# Fitting an antibody to the surface of FrhD

A site that mixes carboxylates with hydrophobic side chains poses a chemical problem: a binder must cover the nonpolar surface while compensating the charged groups for the water they lose. An antibody Fv faced such a site on coenzyme F420 hydrogenase subunit delta (FrhD) from Methanocaldococcus jannaschii.

Target sequence: MNETMKAEIESQDDELFDLTPSYLKKEIMVLACGNILFADDGFSVHVIEKLNKILTDKEKQKIALVDAGAGAPQQVLTLIDENSKTKKIIVVDVIDWGIKPGEIKIIEKDELPNPKYHRLDSHDWPLAPLLREVAEKYNIEVKVVGCQAKYISEPDVYIGLSEEVEKAVDKAVEIILRELRGD

Starting design: VH: QVQLVQSGAEVKKPGASVKVSCKASGYTFTGYYMNWVRQAPGQGLEWMGDINPNSGGTNYDEKFQGRVTMTRDTSISTAYMELSRLRSDDTAVYYCARGTYRFWSGYMDVWGQGTTVTVSS VL: DIQMTQSPSFLSASVGDRVTITCRASQGISSYLAWYQQKPEKAPKRLIYAASSLQSGVPSRFSGSGSGTEFTLTISSLQPEDFATYYCQQYNSYPYTFGQGTKLEIK

This is the structural model for those sequences.
């Protein structure tokens, strides 16, 4: 068997049998939720843009940076199954917790809303209970890095973070880097 | 201004169906879950279910499973709740109520004015 | 399902009084609790979310506290416009459930 024929067979096998999204082939997912067009709702996009510049190519072999902005983050999570390599999910989002704008709250798996059982027909859970359900089912570690928004402009387009939330971007990046690097 | 405007009062006979509409304005309709809550005369509030207007996915209280259908039309920013096989104890005011943006959708920040549905023979 | 039990079901009080309404969940709900005010023939209005966060535009005499299974709504100095029915609601788990309500009347 010559080298060309072997390479073609391997390419066909990969294409036929592996429909797994590349982000599910990595152990750590950083999931950015939000829309850069709506003022502080762009917080998470700024965080992952900075992480993308800071992480080495070697680190990115283990860490998926996922911008779920236009696609629903629920769709990202529903693709996780027993064959996925995901061991940890860090969600980055703005929150409404009634704390000072720009303040960061870390939410652990057991602090997420606990979905009850069990609709027999189709349903679509909010992100937080879905995240908990998926994480518990597949024994995935979870942290939510949430920033209290000051201003979300939806439905009006406004590109740019409030001063308080902009300052929180660097804090969030630092927290996430410690988490990613074992600190 | 965020606003939810519901369809008018309905009088129905047992065994019939009712479909209540809820037209949203002042915000991006597909960005927030829509809840349906009812209140029988002199009684408390009862959550019936919700819909994600973006996907059309629904979650119903088991009590209404098989009788309730929640839908939406994103082109006119309108949610619908249909309740079938009506009984006299379905007489209530039916509210639509907007959930919060994206992450915590379970509490209701803006409510419609309510739609009275009377089921009597 | 998570059952929400309010106490008292009925309360008579005078303007200026401090009023406390409690809400107990049958299972832990963390801080995923909201309080609503409803006046006769009106839709409910949210007062508090996340157990203790005051909705914008709600007077500061309203406050909420608690986590886990036990929660309180406090009105520090009752005003004439506060006579209404108050409901707690959990949003930790589907189905979302309300307490049975507390009717607050003027003495």
């Amino acid at each position: 068997m010559n080298e060309t024929m072997k390479a073609e067979i391997e390419s066909q096998d990969d294409e036929l049998f592996d429909l797994t999204p590349s982000y599910l082939k990595k152990e750590i997912m950083v999931l950015a939720c939000g829309n850069i067009l709506f003022a502080d709702d762009g917080f998470s996009v700024h965080v992952i843009e900075k992480l993308n510049k800071i992480l080495t190519d070697k680190e990115k072999q283990k860490i998926a940076l996922v911008d779920a902005g236009a696609g629903a983050p629920q769709q990202v999570l529903t693709l996780i199954d027993e064959n996925s390599k995901t061991k940890k999910i860090i969600v980055v989002d703005v929150i409404d917790w009634g704390i000072k704008p720009g303040e960061i709250k870390i939410i652990e798996k057991d602090e997420l809303p606990n979905p009850k059982y069990h609709r027999l027909d189709s349903h679509d859970w909010p992100l937080a209970p879905l995240l908990r359900e998926v994480a518990e089912k597949y024994n995935i570690e979870v942290k939510v890095v949430g920033c209290q928004a000051k201003y979300i402009s939806e439905p009006d387009v406004y590109i740019g973070l409030s001063e308080e939330v902009e300052k929180a971007v660097d804090k969030a990046v630092e927290i996430i880097l410690r988490e990613l690097r074992g600190d | 201004q965020v606003q939810l405007v519901q369809s008018g009062a309905e009088v129905k006979k047992p065994g019939a169906s009712v479909k209540v509409s809820c037209k949203a304005s002042g915000y991006t309709f597909t960005g927030y879950y829509m809840n349906w809550v009812r209140q029988a005369p002199g009684q408390g509030l009862e959550w019936m279910g919700d819909i994600n207007p973006n996907s059309g996915g629904t979650n119903y209280d088991e009590k209404f499973q098989g009788r309730v259908t929640m839908t939406r039309d994103t082109s006119i920013s309108t949610a619908y709740m249909e309740l079938s096989r009506l009984r006299s104890d379905d007489t209530a005011v039916y509210y639509c109520a907007r959930g919060t943006y994206r992450f915590w959708s379970g509490y209701m920040d803006v409510w419609g004015q309510g739609t009275t549905v009377t089921v009597s023979s | 399902d998570i059952q929400m039990t309010q106490s008292p079901s009925f309360l008579s009080a005078s303007v200026g009084d401090r009023v406390t309404i409690t809400c107990r969940a049958s299972q832990g709900i963390s801080s995923y609790l909201a309080w609503y005010q409803q006046k006769p023939e009106k839709a409910p209005k949210r007062l508090i979310y996340a157990a203790s966060s005051l909705q914008s535009g709600v007077p500061s005499r309203f406050s909420g506290s608690g986590s886990g299974t036990e929660f309180t709504l406090t009105i520090s100095s009752l005003q004439p416009e506060d006579f209404a029915t108050y409901y707690c609601q959990q949003y930790n788990s589907y189905p979302y459930t309300f307490g049975q309500g507390t009717k607050l009347e003027i003495k």

All structures and effects on binding came from computation, so they are plausible estimates rather than measurements. Antibody residues carry H: for the heavy chain or L: for the light, and are numbered sequentially along each chain. Target residues have no prefix. Each step modified the parent, the best design up to that point.

In the starting model, H:Arg102 formed salt bridges with Asp41 and Asp93, while H:Phe103 and H:Trp104 lay against hydrophobic residues. H:Tyr33 met the Asp124–Pro126 loop, and the light chain reached Trp97 and Pro113.

## The Asp124 loop and the acidic contacts

Step 1 combined H:Asn35His, H:Asp50Arg and H:Thr100Tyr, which pushed predicted binding sharply downward. None of the original residues, one in each heavy-chain binding loop, had held a steady target contact, and the variant could not be placed reliably. The charge reversal may have disturbed the loops, but its effect was not isolated. The parent was kept.

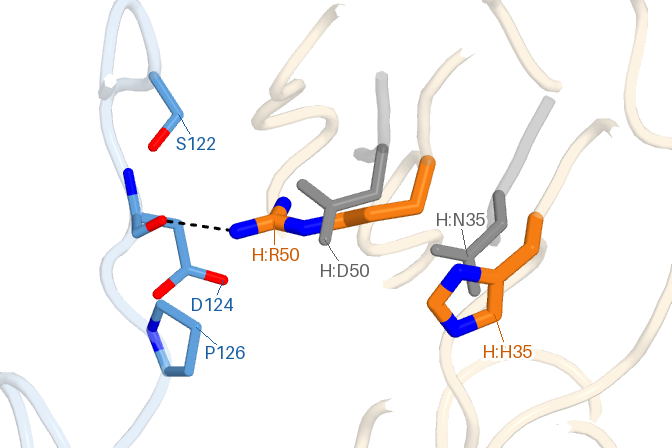
H:Asp50Arg and H:Asn35His are shown with Ser122, Asp124 and Pro126, with old side chains gray, new ones orange and target residues blue. Here and below, any dashes link polar atoms that lie close in one sampled model; a bond that most other predictions lack is treated as absent in the text.

With H:Tyr32Lys and H:Tyr101His in step 2, modelled binding held steady. The lysine lost the tyrosine's hydrogen bond to Glu154, whereas the histidine preserved the bond to Asp41. The antibody shifted and found contacts that perhaps compensated, including a backbone bond between H:Arg102 and Leu127. Neither replacement was adopted.

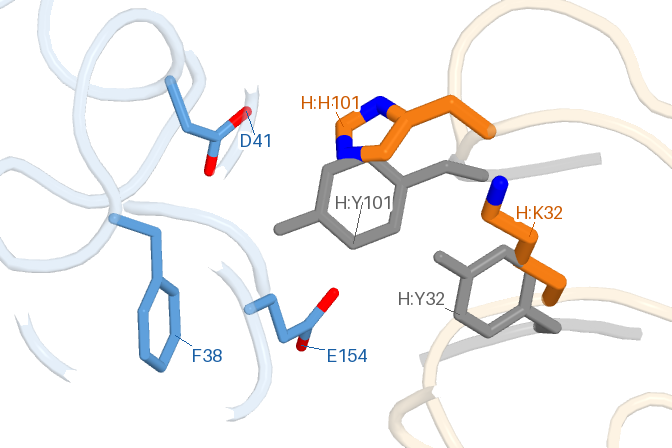
H:Tyr101His and H:Tyr32Lys are shown with target Phe38, Asp41 and Glu154.

With H:Asp50Trp, H:Asn59Tyr and H:Thr100Tyr in step 3, the predicted affinity probably fell, and the parent stood. H:Trp50 covered the Asp124 loop, H:Tyr59 traded a hydrogen bond to Trp125 for one to the Tyr117 backbone, and H:Tyr100 reached Asp96. However, H:Tyr101 and H:Phe103 lost packing against Asp41 and Leu127, respectively, suggesting that the added rings came at the expense of the existing fit.

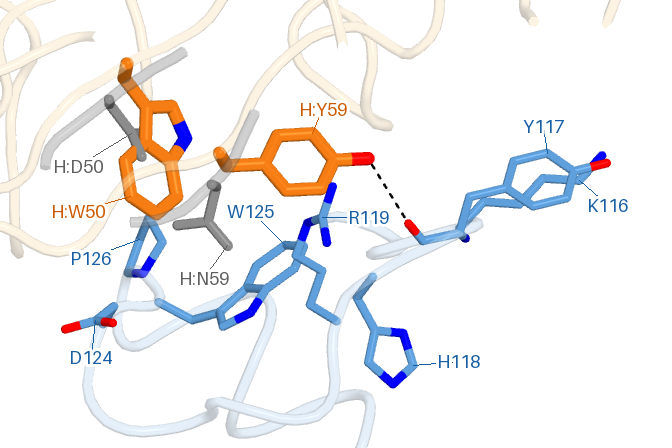
H:Asn59Tyr and H:Asp50Trp are shown with target Tyr117, Asp124, Trp125 and Pro126.

## The hydrophobic patch under CDR-H3

In step 4, H:Thr100Tyr and H:Trp104Tyr nudged predicted binding slightly upward, and both were carried forward. The tryptophan had rested on Ile95, Trp97 and Ile107. The smaller tyrosine kept the Trp97 contact and hydrogen-bonded to the Asp96 backbone. H:Tyr100 made no lasting contact here, and the contributions could not be separated.

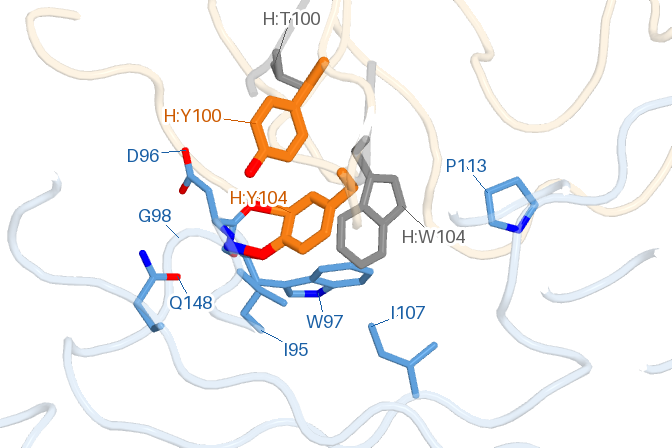
H:Trp104Tyr and H:Thr100Tyr are shown with target Ile95, Asp96, Trp97 and Ile107.

With H:Tyr104Trp and H:Tyr107Trp in step 5, computed binding was about unchanged, so the parent remained. H:Trp104 gave up the backbone bond but spread across Ile95, Trp97, Ile107 and Val144, while H:Trp107 only grazed Asp96. Broader packing and a polar bond seemed roughly interchangeable at H:104.

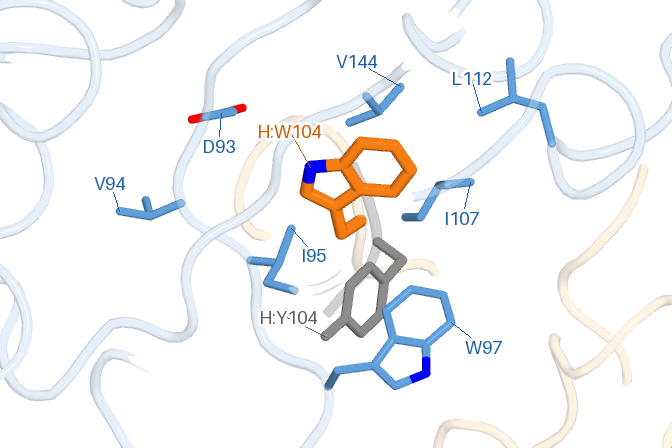
H:Tyr104Trp is shown with target Ile95, Trp97, Ile107 and Val144.

With H:Tyr33Trp and H:Phe103Leu in step 6, the predicted affinity for the target rose, and the variant became the parent. H:Trp33 exchanged hydrogen bonds to the Asp124 and Trp125 backbone for packing across Asp124, Trp125 and Pro126. H:Leu103 lost the phenylalanine's reach to Leu112 and Val144 but stayed against Leu127 and Ala128, gaining a backbone bond to the latter. Nearby, H:Tyr104 lost its Asp96 bond and met Pro113. A broad indole may have suited the loop, and a smaller leucine may have let the backbones approach.

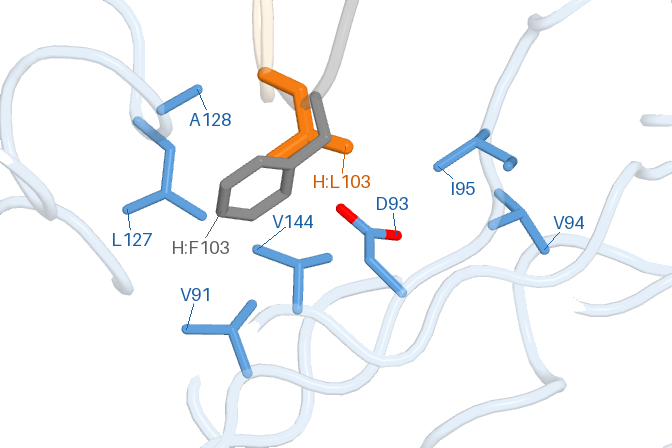
H:Phe103Leu is shown with target Leu127, Ala128 and Val144.

In step 7, H:Trp33Tyr, H:Leu103Tyr and H:Tyr104Trp pushed modelled binding downward and were discarded. H:Tyr33 recovered its hydrogen bonds, H:Tyr103 bonded to Asp93, and H:Trp104 packed more widely. Yet the backbone bonds from H:102 to Leu127 and from H:103 to Ala128 disappeared. That pairing, or the indole at H:33, may have been worth more than the new contacts.

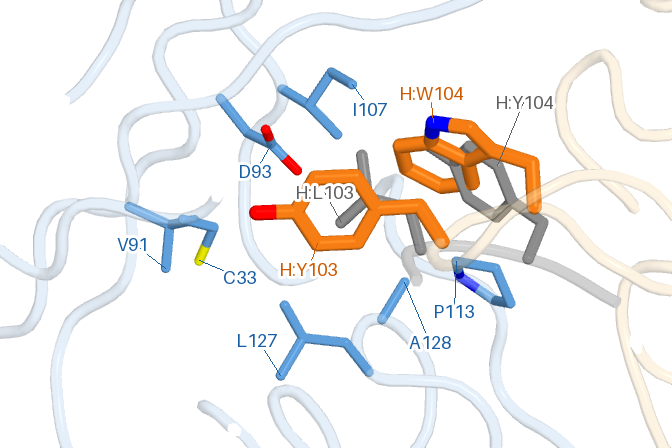
H:Leu103Tyr and H:Tyr104Trp are shown with target Asp93, Ile107, Leu127 and Ala128.

With H:Asn35His, H:Asn54Arg and H:Tyr104Trp in step 8, predicted binding improved slightly, and all three entered the parent. H:Arg54 gained a contact with Gly71, H:Trp104 touched Ile107 in place of Pro113, and H:His35 made no steady contact. No single replacement could be credited. Because the parent now tolerated both H:His35 and H:Tyr100, H:Asp50Arg became the likeliest cause of the loss in step 1.

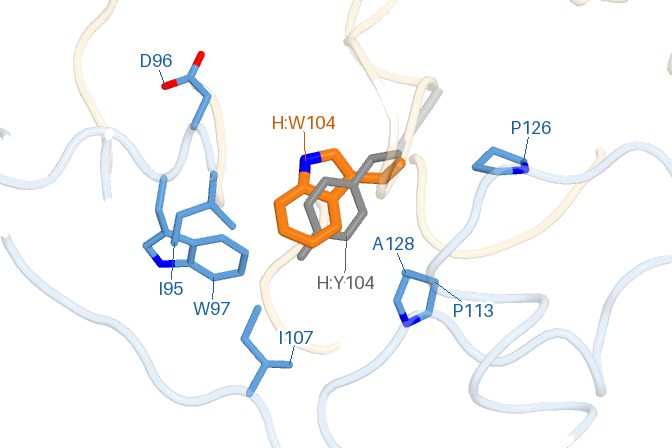
H:Tyr104Trp is shown with target Trp97, Ile107, Pro113 and Ala128.

## Where both chains meet Pro126

With H:Trp33Tyr, L:Tyr91Trp and L:Tyr94Trp in step 9, the computed affinity fell steeply, and the parent was retained. L:Trp94 touched His118 and Pro126 just as the tyrosine had, and L:Trp91 found no stable partner. H:Tyr33 bonded to the Asp124 backbone but lacked the indole's packing, and H:Leu103 no longer rested on Ala128. These losses plausibly contributed.

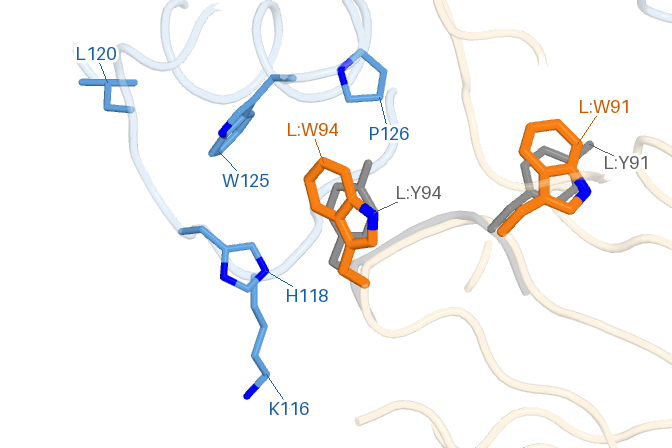
L:Tyr94Trp and L:Tyr91Trp are shown with target His118, Trp125 and Pro126.

In step 10, H:Trp33Tyr, L:Tyr91Trp and L:Tyr96Arg drove predicted binding far downward and were dropped. No reliable complex emerged, so contacts could not explain the result. L:Tyr96 had only brushed Pro126, but placing a charge there while removing the indole from the same proline may have been costly.

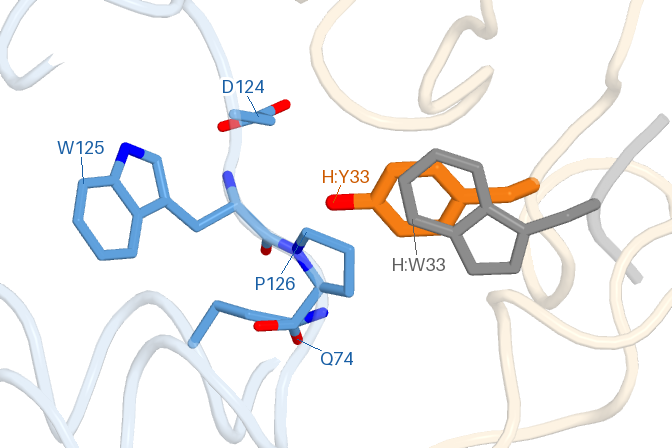
H:Trp33Tyr is shown with target Gln74, Asp124, Trp125 and Pro126.

## CDR-H1 beside Phe38 and Glu154

With H:Thr28Ile and L:Ser93Thr in step 11, modelled binding held steady, leaving the parent in place. The isoleucine surrendered a hydrogen bond to Glu154 and extended its packing to Phe38 and Pro155, apparently an even trade. L:Thr93 preserved the serine's bond to the Asn114 backbone and also touched Pro115.

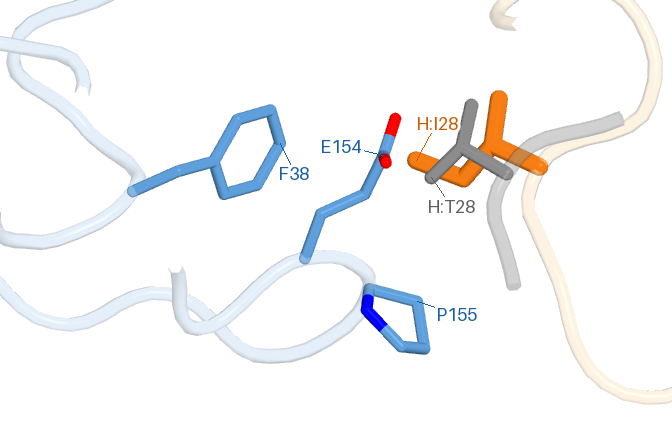
H:Thr28Ile is shown with target Phe38, Glu154 and Pro155.

With H:Thr28Ile, H:Gly31Tyr and L:Ser93Thr in step 12, the predicted affinity rose, and all three were kept. Only H:Gly31Tyr distinguished this variant from the previous one, so it accounted for the gain in this background. Where glycine had made no steady contact, tyrosine lay against Phe38, Ala70 and Glu154 and hydrogen-bonded to the target's Asn35. A ring with a polar tip seemed well matched to this mixed surface.

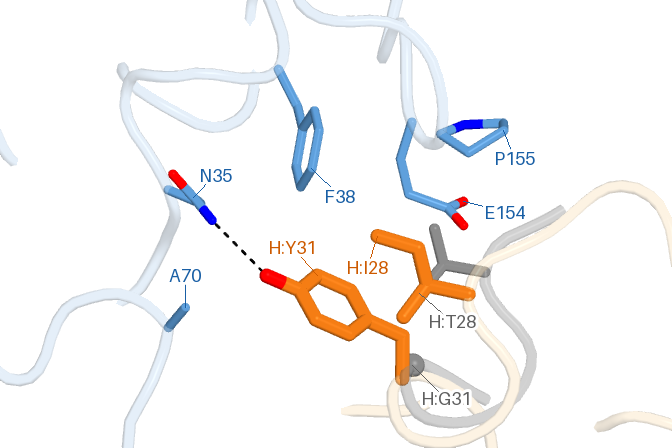
H:Thr28Ile and H:Gly31Tyr are shown with target Asn35, Phe38, Ala70 and Glu154.

## CDR-H3 and the surrounding loops

In step 13, H:Met108Phe, H:Val110Tyr and L:Tyr91Trp left predicted binding essentially unmoved and were not adopted. Neither heavy-chain position engaged the target before or after, while L:Trp91 gained packing against Trp97. Its tolerance here suggested that it alone had not caused the losses in steps 9 and 10.

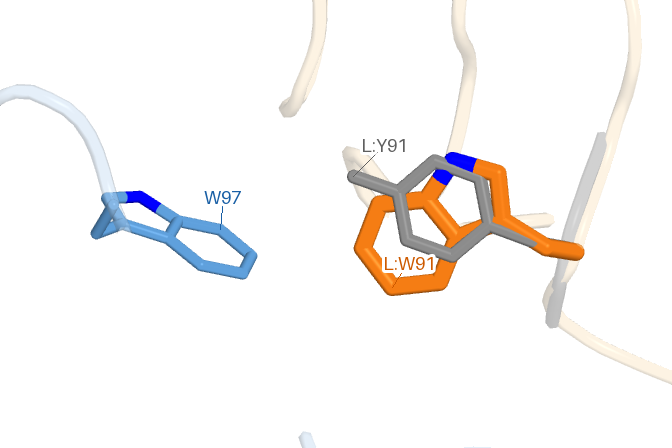
L:Tyr91Trp is shown with target Trp97.

With H:Arg102Phe and H:Trp104Val in step 14, computed binding weakened greatly, and the parent stood. The variant had no dependable placement on the target. Phenylalanine could not reproduce the arginine's salt bridges to Asp41 and Asp93, and valine was presumably too short to span Trp97 and Ile107. Either loss, or both, could have been responsible.

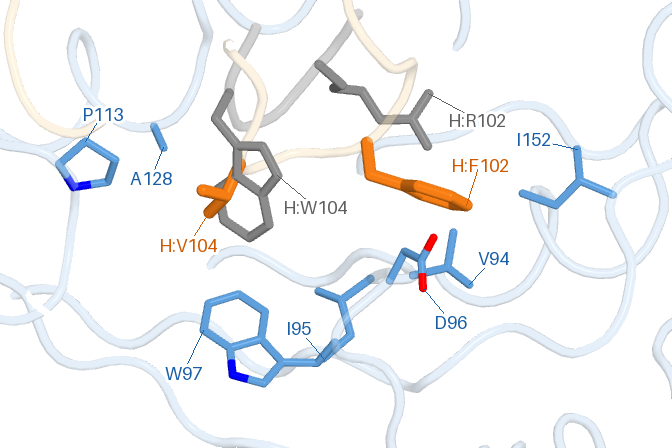
H:Arg102Phe and H:Trp104Val are shown with target Ile95, Asp96, Trp97 and Ala128, the old binder superimposed on the new pose.

With H:Tyr27His in step 15, the predicted affinity stayed about where it was, and the replacement was set aside. Both rings merely skimmed Glu154 and Pro155, consistent with a peripheral role. H:Tyr101 exchanged its Asp41 bond for bonds to the Ala70 and Gly71 backbone.

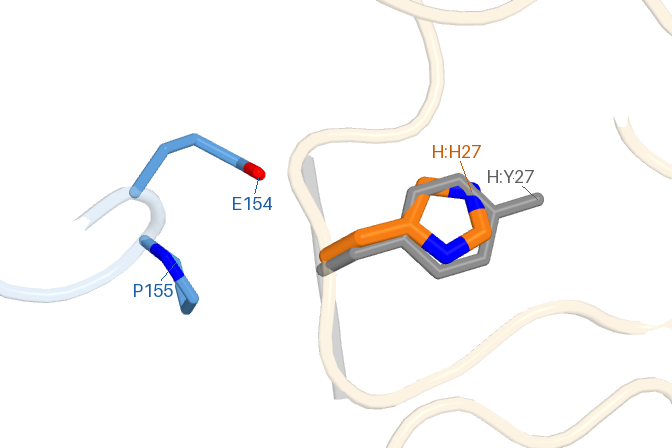
H:Tyr27His is shown with target Glu154 and Pro155.

## The whole interface

The best design was that of step 12, which had a confidently modelled interface and was predicted to bind far better than the start. It carried H:Thr28Ile, H:Gly31Tyr, H:Tyr33Trp, H:Asn35His, H:Asn54Arg, H:Thr100Tyr, H:Phe103Leu and L:Ser93Thr.

Final design: VH: QVQLVQSGAEVKKPGASVKVSCKASGYIFTYYWMHWVRQAPGQGLEWMGDINPRSGGTNYDEKFQGRVTMTRDTSISTAYMELSRLRSDDTAVYYCARGYYRLWSGYMDVWGQGTTVTVSS VL: DIQMTQSPSFLSASVGDRVTITCRASQGISSYLAWYQQKPEKAPKRLIYAASSLQSGVPSRFSGSGSGTEFTLTISSLQPEDFATYYCQQYNTYPYTFGQGTKLEIK

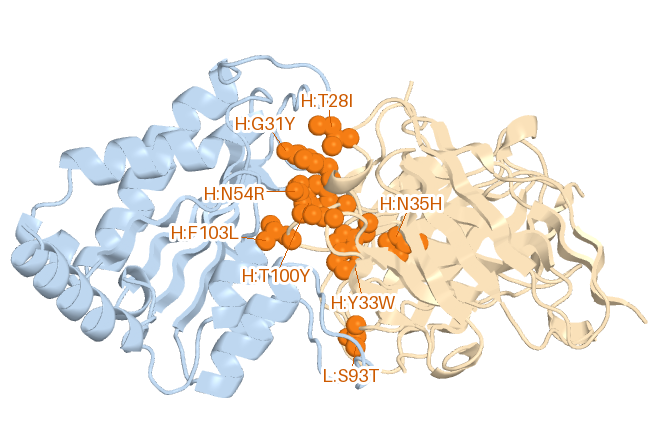
The final complex is shown with the target pale blue, the binder pale orange and side chains that differ from the start as orange spheres.

The predictions favored a CDR-H3 with arginine at H:102 between Asp41 and Asp93, leucine at H:103 against Leu127 and Ala128, and tryptophan or tyrosine at H:104 on Trp97. They also favored tryptophan at H:33 across the Asp124 loop and tyrosine at H:31 beside Phe38, although only the latter's benefit was isolated. Tyrosines at L:32, L:49 and L:94 supplied supporting contacts.

They disfavored combinations that returned H:33 to tyrosine, removed the charge at H:102 along with the ring at H:104, or put arginine at H:50 or L:96. Extra aromatic bulk offered no general advantage, and was best placed where it covered unused surface without displacing existing contacts.